# Fitting an antibody to a charged face of RelE

Exposed charges are awkward to bind: each must give up water on burial and needs a polar partner in return. This site on RelE, the mRNA-degrading endonuclease of a Streptosporangiaceae RelBE toxin-antitoxin system, presented arginines and carboxylates close to nonpolar side chains. All structures and binding outcomes described here were computed, not measured.

Target sequence: MSEYERAPFELVVGAAARRAISDKLPADIAVGAVEFITSALLENPYRVGKELHEPLTGVHSARLMRDWRILYEIHDEQEPREVHILDIRHRADAYQRR

Starting antibody Fv: VH: QVQLVQSGAEVKKPGSSVKVSCKASGGNFRKYDISWVRQAPGQGLEWMGWIDPGDGDTNYAQKFQGRVIITADESSNTAYMELNSLKSEDTAVYYCAKPLPSYYDSSSSSSDDDFDIWGQGTMVTVSS VL: DIVLTQTPLSLPVSLGDQASISCRSSQSLLGSIASSYLHWYLQKPGQSPKLLIYKVSNRFSGVPDRFSGSGSGTDFTLKISRVEAEDLGVYFCSQESYQATLTFGAGTKLELK

Co-folded model of the target and the binder:
Amino acid sequence: MSEYERAPFELVVGAAARRAISDKLPADIAVGAVEFITSALLENPYRVGKELHEPLTGVHSARLMRDWRILYEIHDEQEPREVHILDIRHRADAYQRR
Amino acid sequence: QVQLVQSGAEVKKPGSSVKVSCKASGGNFRKYDISWVRQAPGQGLEWMGWIDPGDGDTNYAQKFQGRVIITADESSNTAYMELNSLKSEDTAVYYCAKPLPSYYDSSSSSSDDDFDIWGQGTMVTVSS
Amino acid sequence: DIVLTQTPLSLPVSLGDQASISCRSSQSLLGSIASSYLHWYLQKPGQSPKLLIYKVSNRFSGVPDRFSGSGSGTDFTLKISRVEAEDLGVYFCSQESYQATLTFGAGTKLELK
């Protein structure tokens, strides 16, 4: 069962995440974000991050290096299966409240 | 400067548990991860896990998943590593460490981000 | 997961020698950011590890310029241009994953002949 490999998820990058990659993130972090979300994250979105608690139930968070967080949703009950990248934030801002 | 001071050496019997403390002084405890790394006598370094004291998030190396619990107490600026079901091969020096600051110097608050700091190590001996 | 292989495991030297220590990763580090987070530590007897080189080639504060790091991809090197007595000890390379997890090499003991 655990060795049965499924087709990779398709990637959907939301507007906030696209803006972070193009405008907000440091260049090297933006490159690393694209590398991560197109490889390890798509291969196993359940393993690379953790589901957040209320009120963000259903949103997952994965680390990018030490200081950045990638927020995403997993849409596993549809075809094609999709991972939706919601935002990429600094750890200080990741879960709201400044 | 940030300093990490660990609890003293311990001698334990197989099957018991150990809890090592790591008290941070200086800096902002909530703003950096604490990692735990061990070293068996004459051996290399082995990463065990980290904790983010700001939100309590943890990540454990697969080898230790299910046996290690890493916690942090923000009120005392202290992190803890508990290792359960001890075996003789768990005899090692256990270090806590504040890892090297992030790649990007966009950290908003602390010179703590500029330093890689290790505690002095805690010898845990497991013998019958 | 990535395995870091250091060679040699023991490096006998005379004071004043050049020394060169290799760290090879078990798979190509994909992307620029993953390969950038390769670090070198020195652990002297009875002491905690201390950072020497971060992100492949950057000397940490207070590290003498006789230490240099280089490499890319799977192959990384630490060089000491003139070994001094305080340089003796065990050298470790380490690598951070995208999730800030750590992997260490087995170490290279720099010791007198």

Numbering is sequential along each chain. Antibody residues carry HC (heavy chain) or LC (light chain), and unprefixed residues belong to the target. Each candidate was made from, and compared with, the best design so far, called the parent.

## The basic patch and its border

HC D52->W + HC D57->W + LC Y98->I ranked about level with the starting design, which remained the parent. The aspartates had formed salt bridges with K50, R63, R69 and R91; the tryptophans packed on that region instead. LC I98 lost the tyrosine's hydrogen bond to E35 but kept the backbone pairing with M65. New packing may have offset lost polar bonds.

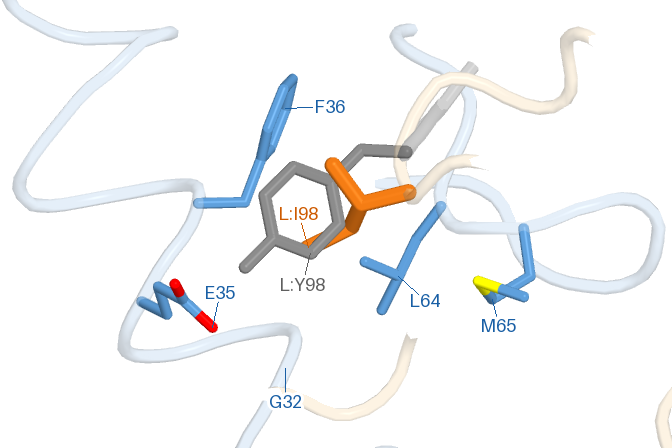
LC Y98->I near G32, E35, F36, L64 and M65, with the old side chain gray, the new one orange and target residues blue. Throughout, dashed lines are the polar contacts of just the one model drawn; only those that persist from model to model count as bonds in the text.

HC D33->T + LC A34->I ranked better and became the parent. The threonine exchanged salt bridges with R63 and R91 for a hydrogen bond to R66 and packing on R91. The isoleucine reached M65, where alanine had made no steady contact. Either mutation could have supplied the gain.

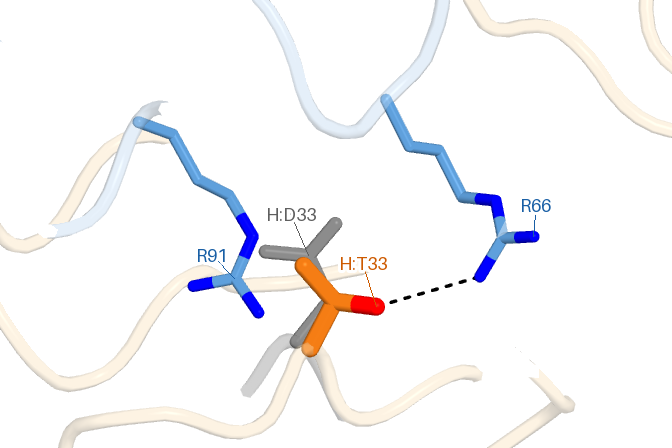
HC D33->T beside R66 and R91, with the old binder laid onto the new pose.

## The loop around D67

HC S102->F + LC K55->R + LC E96->M was a far poorer predicted binder. In the parent, HC S102 hydrogen-bonded to D67, LC K55 paired with D28, and LC E96 with R66. Arginine preserved its charge, but the other replacements were nonpolar, plausibly leaving D67 and R66 short of partners. No reliable pose emerged.

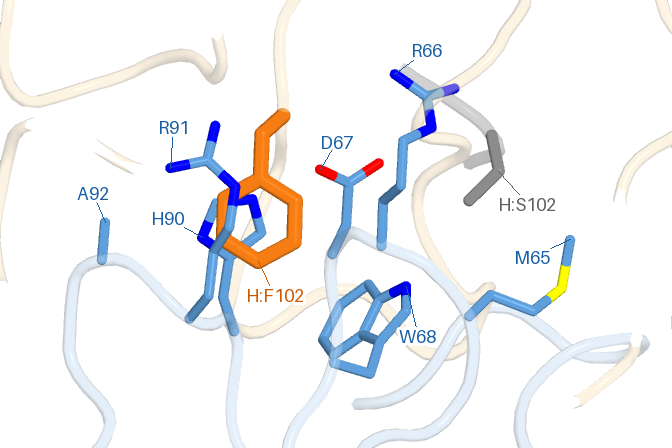
HC S102->F near M65, R66, D67 and W68, with the variant laid onto the earlier design's pose.

HC R30->F + HC S102->V ranked worse. HC R30 had only grazed R91 and Q96, while valine lacked the hydroxyl that serine offered D67. That loss was a possible cause, though the complex was too uncertain to inspect.

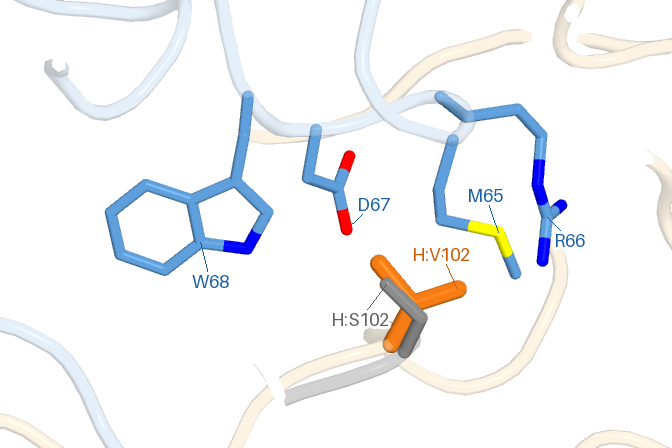
HC S102->V beside M65, R66, D67 and W68.

## The helical face and the rim near R91

HC D55->N + LC I33->F ranked far better and took over as parent. Isoleucine had packed on D28, whereas phenylalanine spread across I29, G32, L64 and M65, although LC Y98 lost its hydrogen bond to E35. The asparagine only skimmed Y95, on which aspartate had packed. The ring seemed the likelier contributor, since glycine leaves room on a helix for a broad side chain.

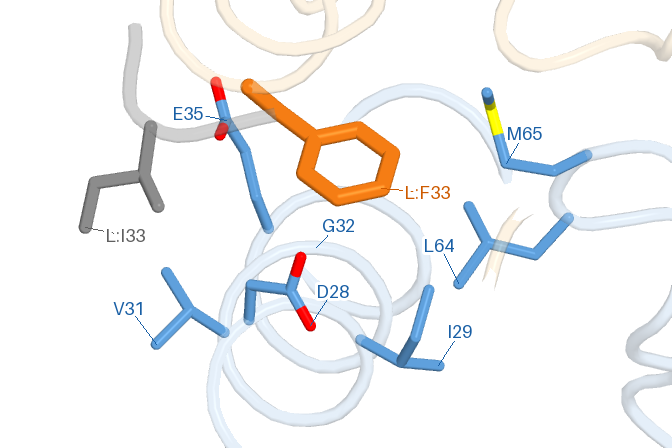
LC I33->F among D28, I29, G32, L64 and M65.

HC N55->Y + HC Y103->N + LC A100->L ranked far worse and could not be placed reliably. It removed a ring lying on D67, W68 and H90, and enlarged an alanine already against M65 and R66. Lost packing or crowding could explain this; HC N55 had been marginal.

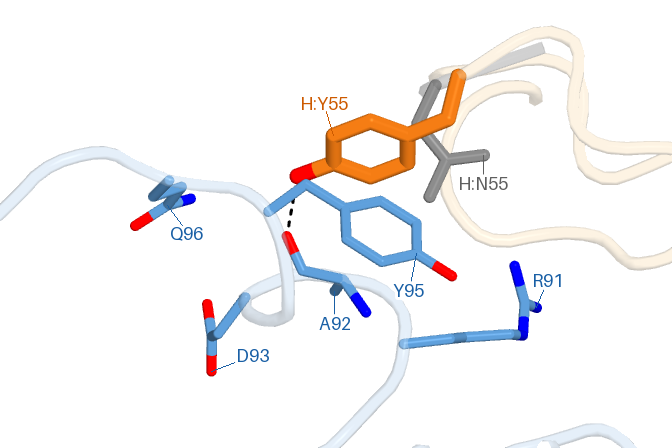
HC N55->Y near R91, A92, D93, Y95 and Q96.

HC T33->D + HC N55->D + HC P101->A was a better predicted binder and became the parent. Both aspartates were reversions. HC D33 regained its salt bridges with R63 and R91, and HC D52 gained one with R69, while HC D55 and HC A101 touched the target only lightly. Charge pairing may have helped, but threonine had also been part of an improvement, so neither residue was clearly superior.

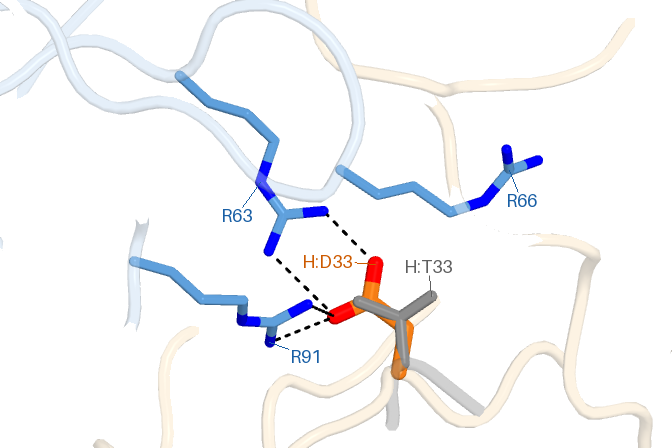
HC T33->D beside R63, R66 and R91, with the old binder laid onto the new pose.

With HC D33->T + HC D52->S + HC Y103->G, the design ranked far worse. Hydrogen bonds to R91 replaced both aspartates' salt bridges, though HC D55 picked up R69. Glycine abandoned the tyrosine's packing on D67, W68 and H90. Losing charge and aromatic surface together was probably too costly.

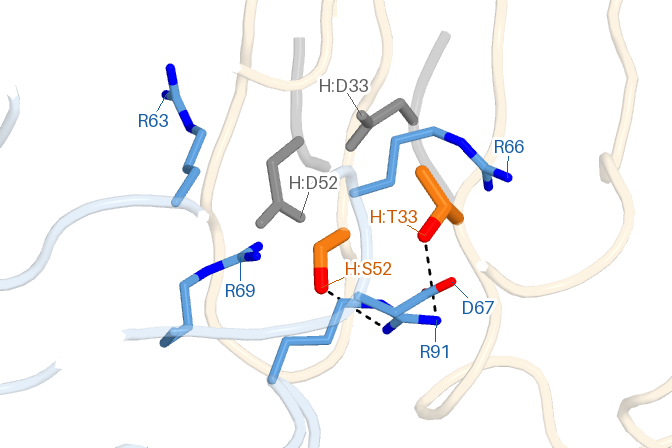
HC D33->T and HC D52->S facing R63, R66, D67, R69 and R91.

## The surface around M65

LC S32->T + LC I34->T + LC Y37->F gave a far poorer predicted binder, with no dependable pose. The parent's LC S32 and LC I34 held E35 through their backbones, while LC I34 and LC Y37 packed on M65. These modest substitutions may have altered the loop's shape or thinned the methionine's nonpolar cover.

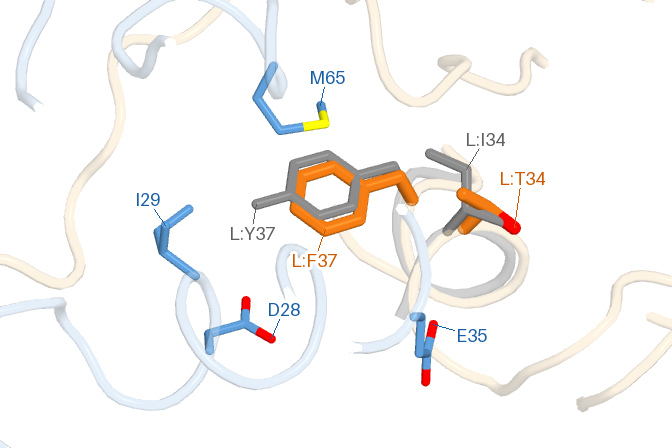
LC Y37->F and LC I34->T near D28, I29, E35 and M65.

HC W50->D + LC F33->H ranked far worse. Tryptophan had packed on R63, and phenylalanine on the helix and M65. Aspartate might have paired with the arginine, but no convincing complex formed in the model. Smaller, more polar residues presumably replaced that packing poorly.

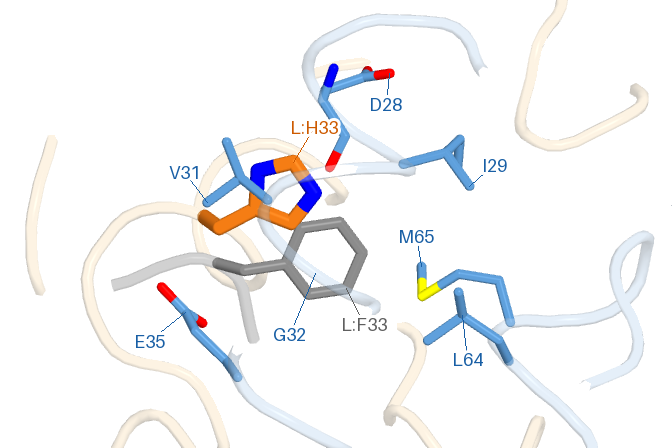
LC F33->H near I29, G32, L64 and M65.

LC K55->N + LC A100->Q also ranked far worse, leaving the pose unresolved. Asparagine could not reproduce the lysine's salt bridge with D28, and glutamine, like leucine earlier, may have been too large beside M65 and R66.

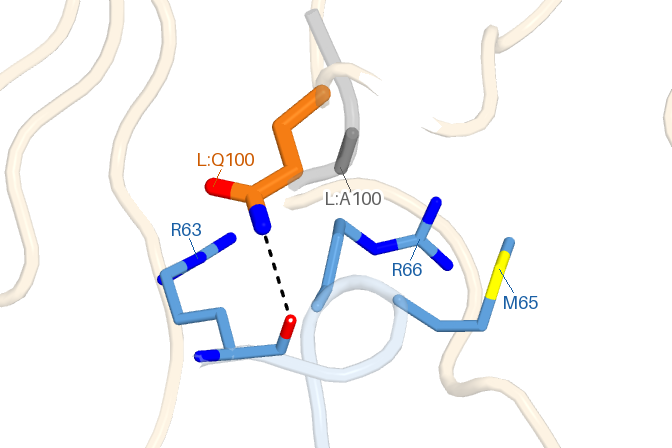
LC A100->Q beside R63, M65 and R66.

LC Y37->F + LC Y98->N was a far poorer predicted binder. LC Y98 had hydrogen-bonded to E35 and packed on F36 and A40, a span asparagine would struggle to cover. LC Y37, against M65, lost only its hydroxyl. Without a trustworthy pose, the cause stayed uncertain.

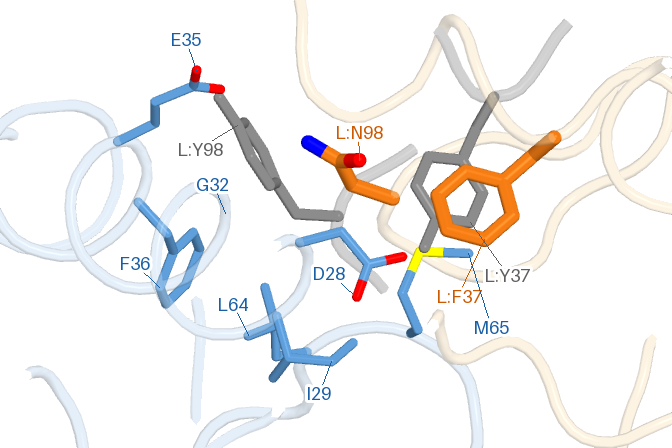
LC Y98->N and LC Y37->F near G32, E35, F36, L64 and M65.

## The contacts with R66 and E35

HC P99->F + LC Y98->F ranked far worse. Proline had packed on R66, which its replacement hardly reached. LC F98 kept the backbone pairing with M65 but lost the E35 hydrogen bond and shifted toward G32 and L64. That bond had been lost before without a drop, which pointed tentatively to the proline mutation.

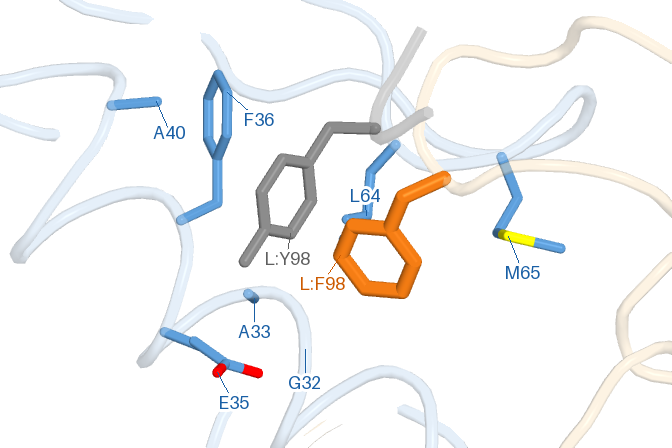
LC Y98->F among G32, E35, F36, A40, L64 and M65.

LC F33->K + LC Q99->E ranked far worse and yielded no credible pose. Lysine put a charge where the ring had covered I29, G32 and M65. Glutamate lacked the amide with which glutamine could donate a hydrogen bond to the R63 backbone. Either might have outweighed any attraction to nearby charges.

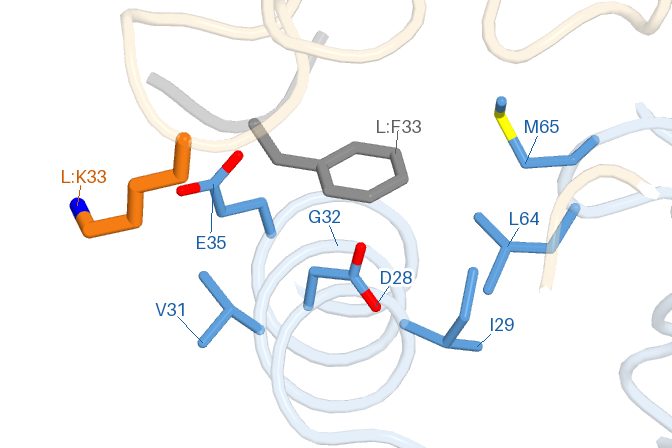
LC F33->K near D28, I29, G32, E35 and M65.

HC D57->R + LC I34->A + LC Y98->R was a far poorer predicted binder. The mutations reversed the charge paired with K50, shortened a side chain resting on M65, and replaced the ring on F36 with a cation. Repulsion and lost packing were plausible, but the placement was too doubtful to tell.

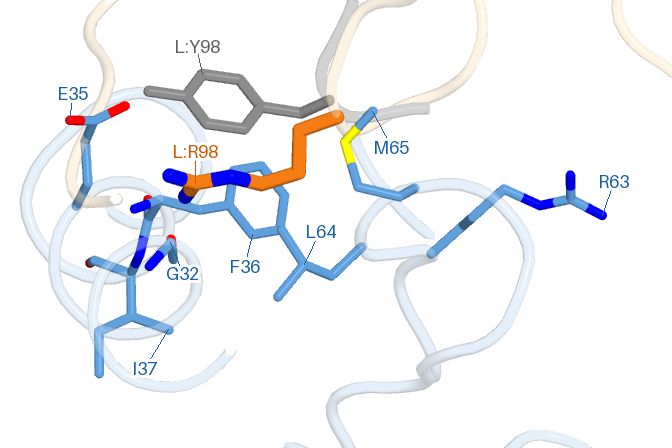
LC Y98->R near E35, F36, L64 and M65, with the variant laid onto the earlier design's pose.

HC P99->F + LC I34->G + LC S97->G ranked far worse. The antibody adopted a different pose: HC F99 lost R66, LC G34 bonded to E43 rather than E35, and LC G97 moved from the edge of M65 to brush N44, Y46 and R47. The glycines may have loosened the light-chain loops.

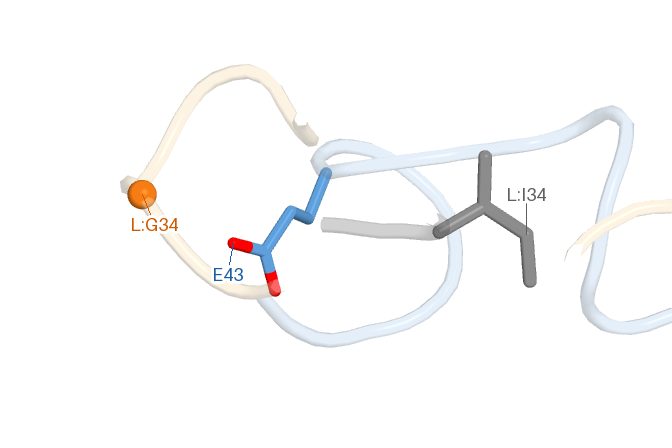
LC I34->G with E43, the old binder laid onto the new pose.

LC S97->T + LC Y98->F + LC A100->L ranked far worse, with no well-defined complex. LC S97 had scarcely met M65, but the other mutations removed the hydroxyl facing E35 and again added bulk against M65 and R66, where crowding was conceivable.

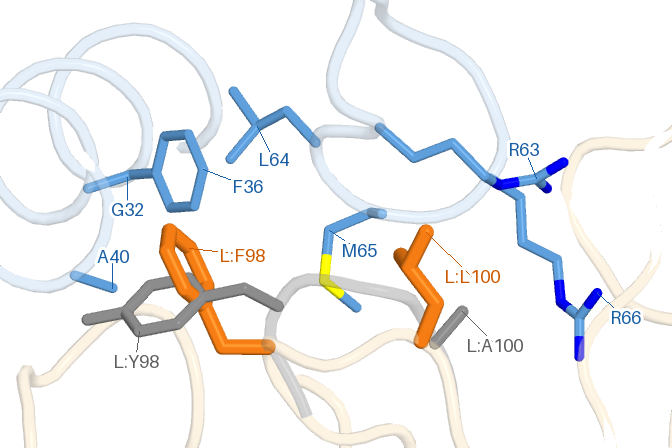
LC Y98->F and LC A100->L near F36, A40, L64, M65 and R66.

HC D55->A + HC P99->F was a far poorer predicted binder. Alanine gave up only a faint contact with Y95, while phenylalanine again lost the proline's packing on R66. HC D33 swung from R63 toward R66, close to the like charge of D67, and HC D52 lost R69. The same rearrangement had accompanied HC P99->F + LC Y98->F, suggesting that proline helped organize this network.

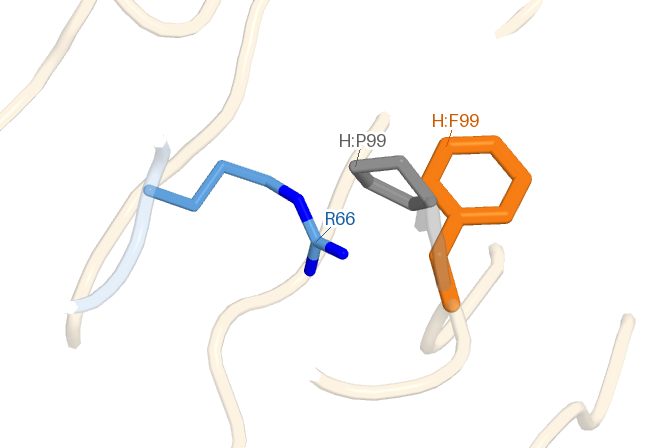
HC P99->F beside R66.

## What the site favors

The best design carried HC P101->A + LC I33->F + LC A34->I relative to the start. It ranked far better than the starting antibody, and its predicted interface was moderately confident.

Final sequence: VH: QVQLVQSGAEVKKPGSSVKVSCKASGGNFRKYDISWVRQAPGQGLEWMGWIDPGDGDTNYAQKFQGRVIITADESSNTAYMELNSLKSEDTAVYYCAKPLASYYDSSSSSSDDDFDIWGQGTMVTVSS VL: DIVLTQTPLSLPVSLGDQASISCRSSQSLLGSFISSYLHWYLQKPGQSPKLLIYKVSNRFSGVPDRFSGSGSGTDFTLKISRVEAEDLGVYFCSQESYQATLTFGAGTKLELK

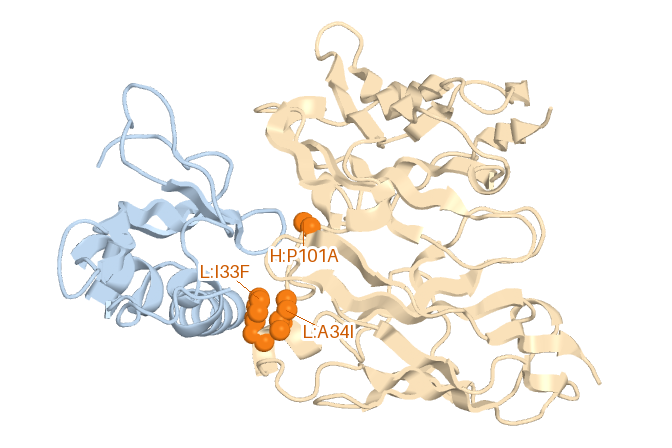
The whole final complex, with the target pale blue, the binder pale orange and side chains that differ from the start as orange spheres.

Because mutations came in groups, preferences at single positions remained inferences. The predictions favored nonpolar cover for M65 and the neighboring helical surface: phenylalanine at LC 33, isoleucine at LC 34, and tyrosines at LC 37 and LC 98. They also favored aromatic packing from HC W50 on R63 and from HC Y103 on W68 and H90.

Around that packing, the favored design paired HC D33, HC D52, HC D57 and LC E96 with the target's basic residues, LC K55 with D28, and HC S102 with D67. Some HC aspartates were replaceable when other packing was added. The predictions argued against bulk at HC P99 or LC A100, nonpolar replacements for HC S102, glycines in contacting loops, and polar or charged substitutes for the packing rings.